Side-chain changes in a nanobody against a transglycosylase SLT domain

The target was a transglycosylase SLT domain-containing protein from Candidatus Sungbacteria: MDVKEFAERTAREAGLRPDLIQNLIRCESEWKLDAKGDNGASYGILQFKAPTFALFSKKYGLEDLEIENPYHQIELASLMIRDGYIIHWKNCGKKLGLIK

The starting binder was a nanobody, numbered here sequentially along its chain: QVQLVESGGGLVQAGGSLRLSCAASGATSDIYAMTWFRQAPGKEREFVAAVSSVDGTTTYLPSVKGRFTISRDNAKNTVYLQMSSLKPEDTAVYYCGGTRRASYRKVGNVDYWGQGTQVTVSS

This is the structural model for those sequences.
């Protein structure tokens, strides 16, 4: 199962529109697995900041997740978006109509 | 549906070796990782090892690292746990698991379980 298929299934199972995470990934990184943004402060296909990744991994009891792993980013993001934390993707969230 | 069938358990002396097998059948394309967990009497089921179906990455419980090796035969849809230098504290029922999620170390995230196979290590 490739990363695009995993993003679709993960969104659907979190009760989100099936293409939501795929569209967010395209906006944030164009699917580049090692993308760096914000002068190196943001990493990966969903442009996580390390403190945010660690905070939410701890919140969900998933402290074994690794920010370098694109599947881990997708899984953590799905939980965050389900729970109303889409603001961590403010620019792309507004562009995609996910944030007013 | 996914079915997992473990085999290869048994009685072995401390310092000995065993190889566990887990044959998977059914709709396995959704599996992110194949896992091994173990449960000693009166204890909670604990993570032992995993191999990712998507990138082949392996992960181990620290106390078994260097003694146990997980491997996968994609053609047979079978996962193995080669156990060496076995200790009495390795005595447990060993369960094969399959996860659809990337967070495979948590028992609650395992979607498919096998029936278990008993491993007993005598001193």
């Amino acid at each position: 199962m490739d990363v695009k298929e995993f993003a679709e299934r993960t969104a659907r199972e979190a009760g989100l529109r099936p293409d939501l995470i795929q569209n967010l990934i395209r906006c944030e990184s164009e699917w580049k697995l090692d993308a760096k943004g914000d002068n190196g402060a943001s990493y990966g296909i969903l442009q996580f900041k390390a403190p945010t990744f660690a905070l939410f991994s701890k919140k969900y009891g998933l402290e074994d997740l690794e920010i370098e792993n694109p599947y881990h980013q997708i899984e953590l993001a799905s939980l965050m978006i389900r729970d109303g934390y889409i603001i961590h993707w403010k620019n792309c969230g507004k562009k995609l109509g996910l944030i007013k | 549906q996914v079915q997992l069938v473990e085999s290869g358990g048994g009685l072995v002396q401390a310092g000995g070796s065993l190889r566990l097998s887990c044959a998977a059948s059914g709709a396995t394309s959704d599996i992110y990782a194949m896992t091994w967990f173990r449960q000693a009497p009166g204890k909670e089921r604990e993570f032992v090892a995993a191999v990712s179906s998507v990138d082949g990455t392996t992960t181990y419980l620290p106390s078994v690292k260097g003694r146990f090796t997980i491997s996968r035969d994609n053609a047979k849809n079978t996962v193995y746990l080669q156990m060496s230098s076995l200790k009495p504290e390795d005595t447990a029922v060993y369960y094969c698991g399959g996860t659809r999620r990337a967070s495979y170390r948590k028992v609650g995230n395992v979607d498919y379980w096998g029936q278990g196979t008993q491993v007993t290590v005598s001193s």

All structures and binding outcomes were computed, and none was tested by experiment. The site combined target helices bearing R9, E13, Y71 and E75 with a loop bearing G61 and D64. From CDR1 and CDR2, the binder's D30 formed a salt bridge with target R9, while its Y32 and V54 lay against target Y71. CDR3 supplied the rest, running from binder R100, beside target R9 and E13, past the target's E75 to its loop. Each step mutated the running best, initially this starting design, and was compared with it.

The first step concerned R105→T in CDR3, which was predicted to help binding. The arginine had merely rested against target D64, whereas threonine also hydrogen-bonded to it through side chain and backbone. Binder S103 moved its side-chain hydrogen bond from target E75 to D64, the backbone of binder Y104 joined it there, and binder R101 gained a salt bridge with E75. A short hydroxyl side chain probably let the loop settle around the carboxylate. This became the running best.

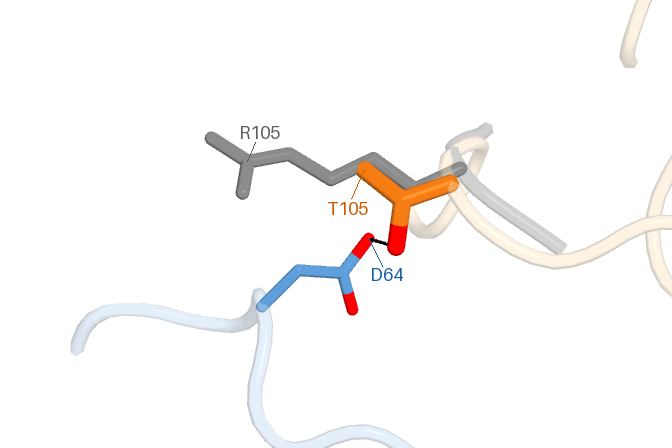
R105→T beside target D64, with the old side chain in gray, the new one in orange and the target in blue. These views use one predicted model apiece and draw its polar contacts as dashes; the text follows the consensus of the predictions, so the two can differ.

With V54→N + A102→K, affinity was expected to fall sharply. Binder V54 and A102 had both lain against target Y71, with A102 also meeting E75, and the variant had no reliable modelled placement. Polar or long charged groups may suit this aromatic surface poorly, although neither mutation was isolated.

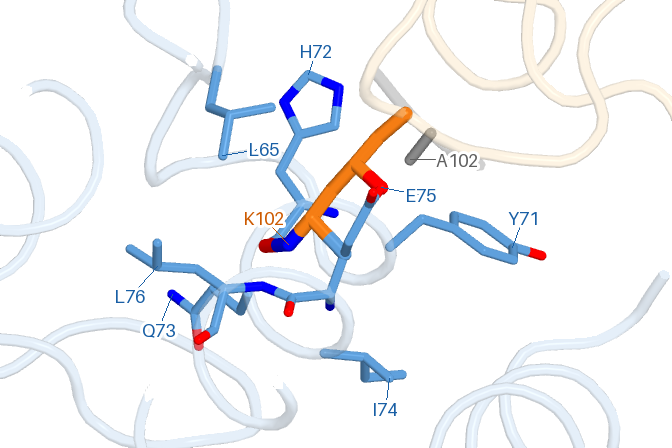
A102→K among target residues including Y71, H72 and E75.

Once R100→D + S103→L was made, the predicted interaction was severely undermined, and no dependable complex emerged. Aspartate would put a negative charge where binder R100 had paired with target E13, and leucine lacks the hydroxyl that binder S103 had offered target D64. Either could have been responsible.

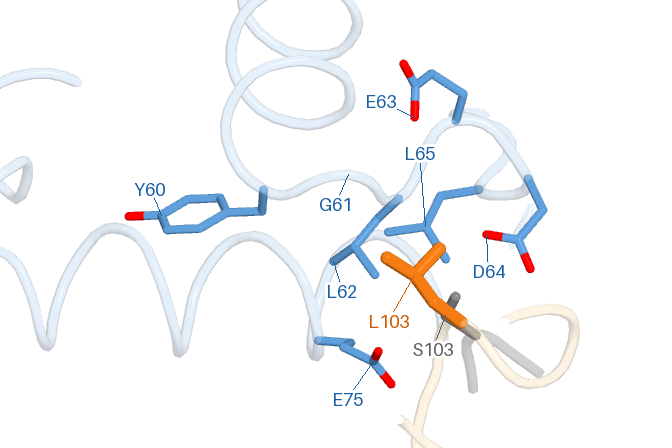
S103→L, overlaid on the earlier design's pose, near target L62, D64 and E75.

For D30→E + D55→Y, the computed verdict was much worse. Binder E30 kept the backbone hydrogen bond to target R9 but lost the salt bridge, suggesting that reach mattered as well as charge. In CDR2, D55 had only grazed target N69, and tyrosine made similarly faint contact with target L33 and Y71.

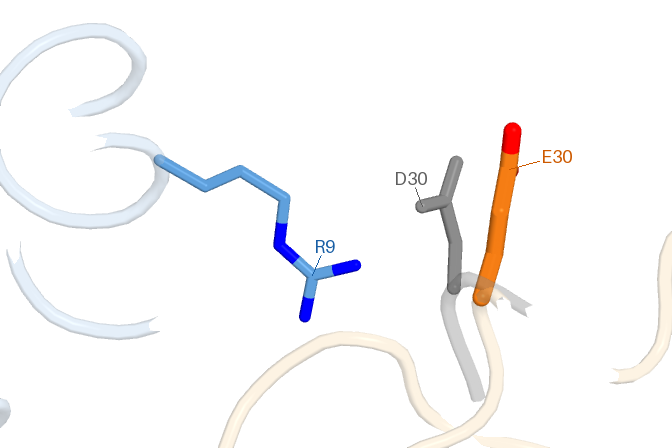
D30→E beside target R9.

The next step introduced R100→Y + T105→Y, which was predicted to hurt binding badly. The variant could not be placed with confidence. Tyrosine could not reproduce the salt bridge from binder R100 to target E13, and its ring may have been too large to replace binder T105 beside target D64.

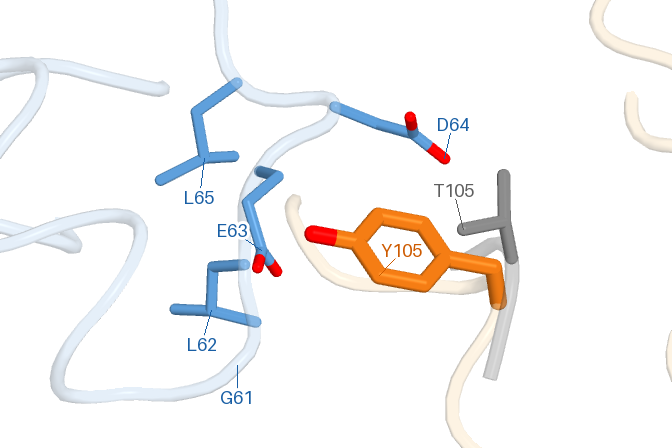
T105→Y beside the target loop from G61 to L65.

Given R100→K + T105→G, expected affinity dropped steeply, again without a trustworthy complex. Lysine kept the charge facing target E13 but lacked arginine's broad hydrogen-bonding head, while glycine removed the hydroxyl that had engaged target D64. Retaining the charge was not enough in this pairing.

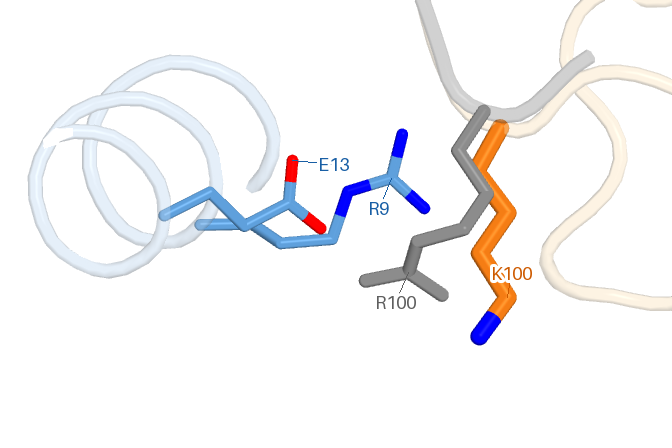
R100→K near target R9 and E13.

After T105→S + K106→H, the modelled interaction was weakened. Serine still touched and hydrogen-bonded to target D64, but the backbone bond from binder position 105 disappeared. Histidine preserved the lysine's bond to the backbone of target G61 and added contact with target L62. Threonine's branch may have helped hold the loop in shape, though the histidine could also have been at fault.

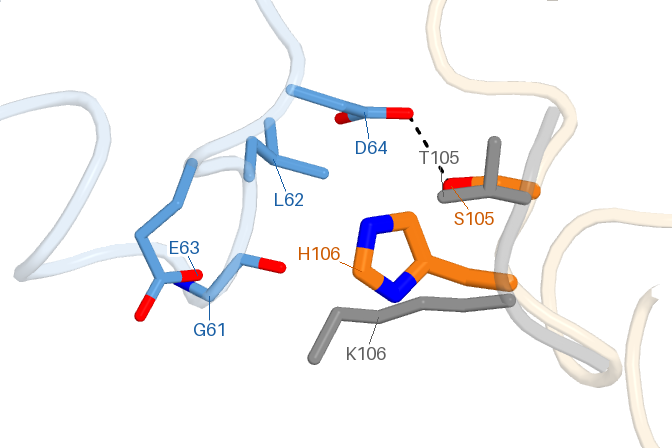
T105→S + K106→H along target G61, L62, E63 and D64.

The prediction for D55→Y + K106→R was far worse, with no credible binding geometry. Binder D55 had been peripheral, near target N69, and arginine could in principle have kept the lysine's bond to target G61. The contacts therefore explained little, although both variants carrying Y55 had fared badly.

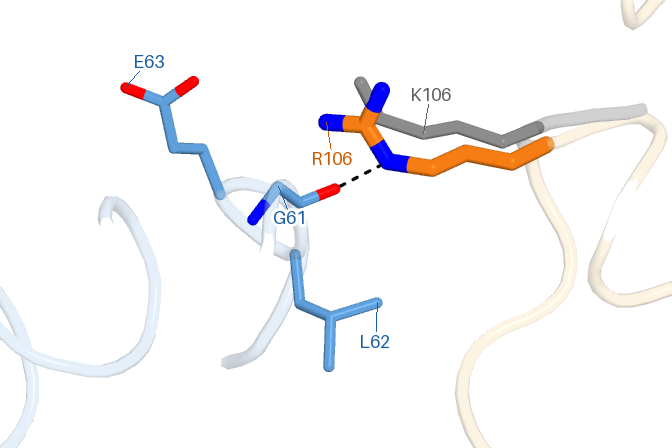
K106→R near target G61, L62 and E63.

Another step examined N109→R in CDR3, which was predicted to harm binding greatly. The asparagine had only brushed target L62, yet the variant had no reliable placement. So marginal a contact did not account for the result.

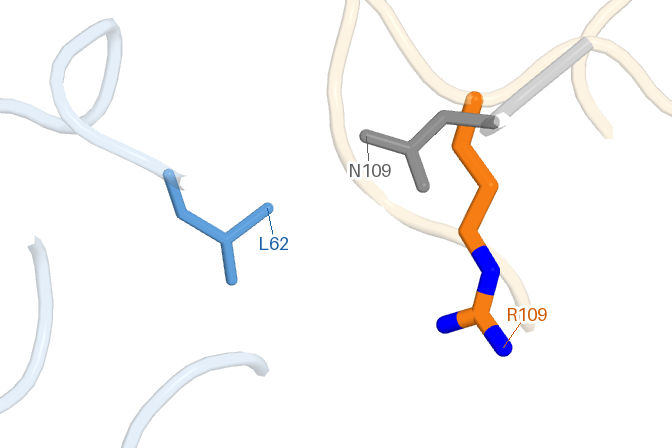
N109→R, overlaid on the earlier design's pose, near target L62.

With R101→F, affinity was expected to decrease. Binder R101 had lain along target E75 and formed a salt bridge with it. Phenylalanine instead met target F6, T10 and E13, and binder A102 lost contact with target Y71. The new packing apparently did not repay the lost charge pair and neighbouring contact.

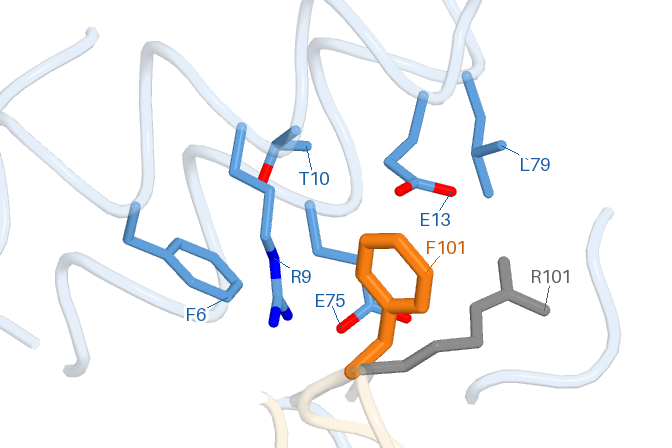
R101→F among target residues including F6, T10, E13 and E75.

Once R100→F + T105→H was introduced, the computed interaction was drastically weakened, leaving no convincing complex. Phenylalanine offered no charge to target E13, and histidine placed a ring where threonine had fitted against target D64. Since these binder positions changed together, their separate costs remained unknown.

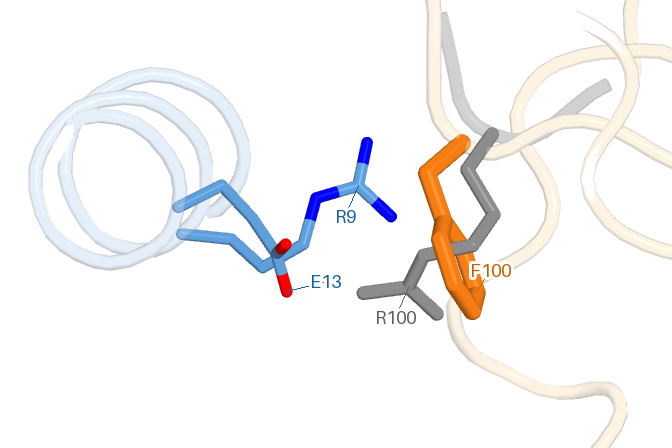
R100→F near target R9 and E13.

For R101→H + Y104→R, the modelled verdict was much worse. Histidine scarcely reached target E75, losing the salt bridge, and binder R104 only skimmed target H72, without the former backbone bond to target D64. Binder R100 also lost its bonds to target R9 and E13. Binder D55 gained contacts with target N69 and Y71, but these apparently could not offset the disruption of CDR3.

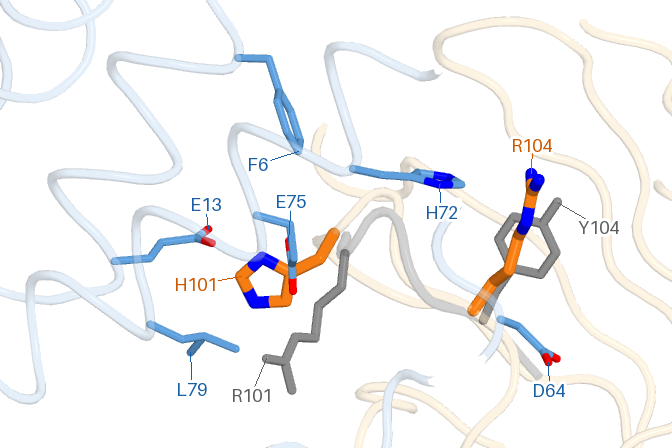
R101→H + Y104→R with target residues including D64, H72 and E75.

The following step brought in V54→F + A102→P, which was predicted to help binding. Phenylalanine extended the valine's contact with target Y71 to target M1 and F6. Proline, lacking a backbone NH, gave up the alanine's hydrogen bond to target E75 but nestled against target F6, Y71, H72 and E75. Binder Y32 and D55 gained hydrogen bonds to target H72 and N69 respectively, and binder S103 touched target L62. Fuller coverage of the aromatic patch was a plausible cause, and both mutations entered the running best.

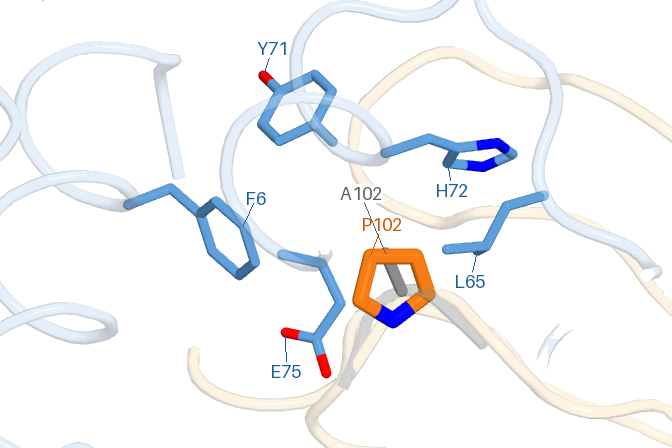
A102→P among target F6, L65, Y71, H72 and E75.

Given N109→R + V110→I, affinity was expected to increase. Binder R109 lay against target L62, which the asparagine had hardly reached, while binder S103 lost its contact there. Neither valine nor isoleucine at binder position 110 touched the target consistently. Because N109→R alone had fared badly earlier, its effect seemed to depend on I110, on the newly acquired F54 and P102, or on both. The pair was carried forward.

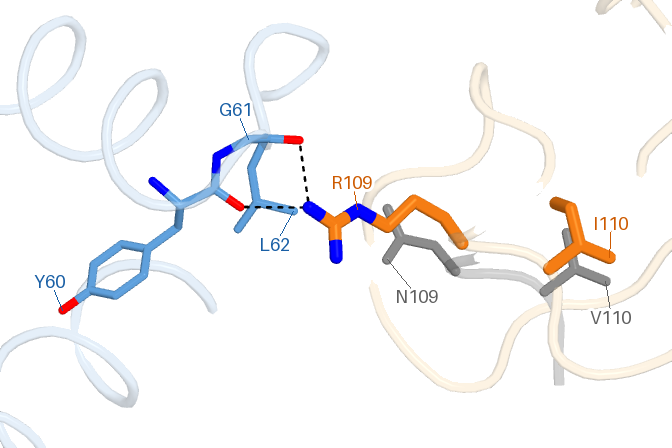
N109→R + V110→I near target Y60, G61 and L62.

After S53→L + R101→K, the predicted interaction was severely undermined, with no dependable placement. Binder S53 had made no lasting target contact, so leucine may have disturbed CDR2 itself. Alternatively, lysine may have failed to match the arginine's packing and pairing with target E75 despite sharing its charge.

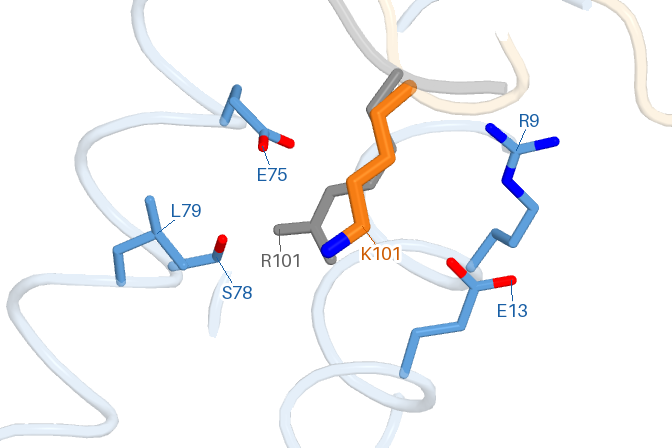
R101→K, overlaid on the earlier design's pose, near target E75, S78 and L79.

The computed verdict on R101→L + T105→D was far worse, and the complex could not be modelled reliably. Leucine could not form a salt bridge with target E75, and aspartate would set a negative charge against target D64. Both acidic target residues thus probably lost a suitable partner.

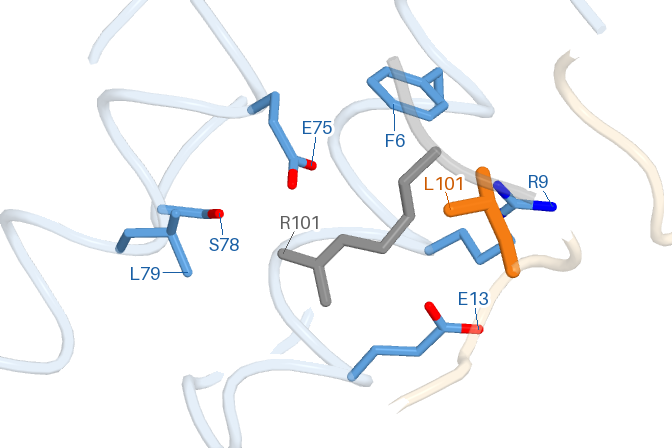
R101→L, overlaid on the earlier design's pose, near target F6, E13, E75 and L79.

A further step tested D30→N + P102→E, which was predicted to hurt binding greatly and gave no credible complex. Asparagine removed the charge that had paired with target R9. Glutamate replaced a compact ring with a flexible acid among the target's aromatic residues, where target E75 might also repel it.

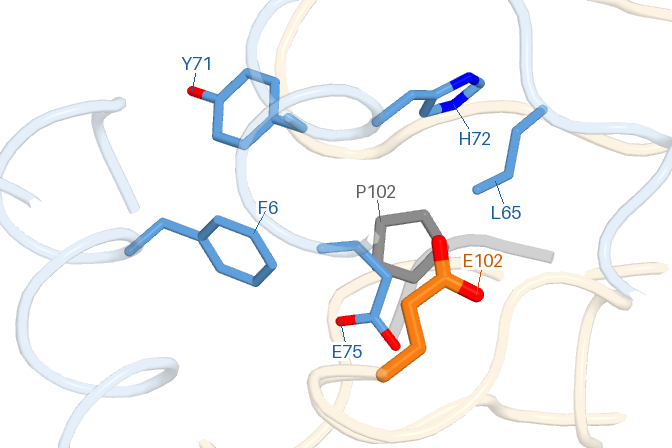
P102→E, overlaid on the earlier design's pose, among target F6, L65, Y71, H72 and E75.

The best design overall carried V54→F + A102→P + R105→T + N109→R + V110→I. It was predicted to bind far better than the start, with a confidently modelled interface in which binder K106 formed a salt bridge with target E63.

Its sequence was: QVQLVESGGGLVQAGGSLRLSCAASGATSDIYAMTWFRQAPGKEREFVAAVSSFDGTTTYLPSVKGRFTISRDNAKNTVYLQMSSLKPEDTAVYYCGGTRRPSYTKVGRIDYWGQGTQVTVSS

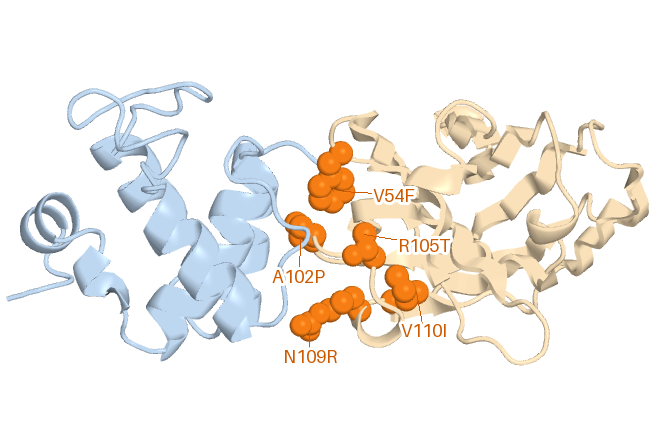
The whole final complex, with the target in pale blue, the binder in pale orange and side chains that differ from the start as orange spheres.

Taken together, the predictions favored charge pairs and hydrogen bonds around a nonpolar centre. Binder D30 served target R9, while arginines at binder positions 100 and 101 served target E13 and E75. Target D64 was best met by the small hydroxyl side chains of binder S103 and T105, supported by the CDR3 backbone. The patch around target F6 and Y71 favored an aromatic residue at binder position 54 together with a compact, uncharged one at 102. Binder R109 against target L62 was favored only alongside I110, F54 and P102.

The predictions argued against charged residues at binder position 102, rings or an acid at 105, tyrosine at 55, and replacing D30, R100 or R101, even with residues of the same charge. Most of these cautions came from paired mutations, so they applied more firmly to the combinations than to any single residue.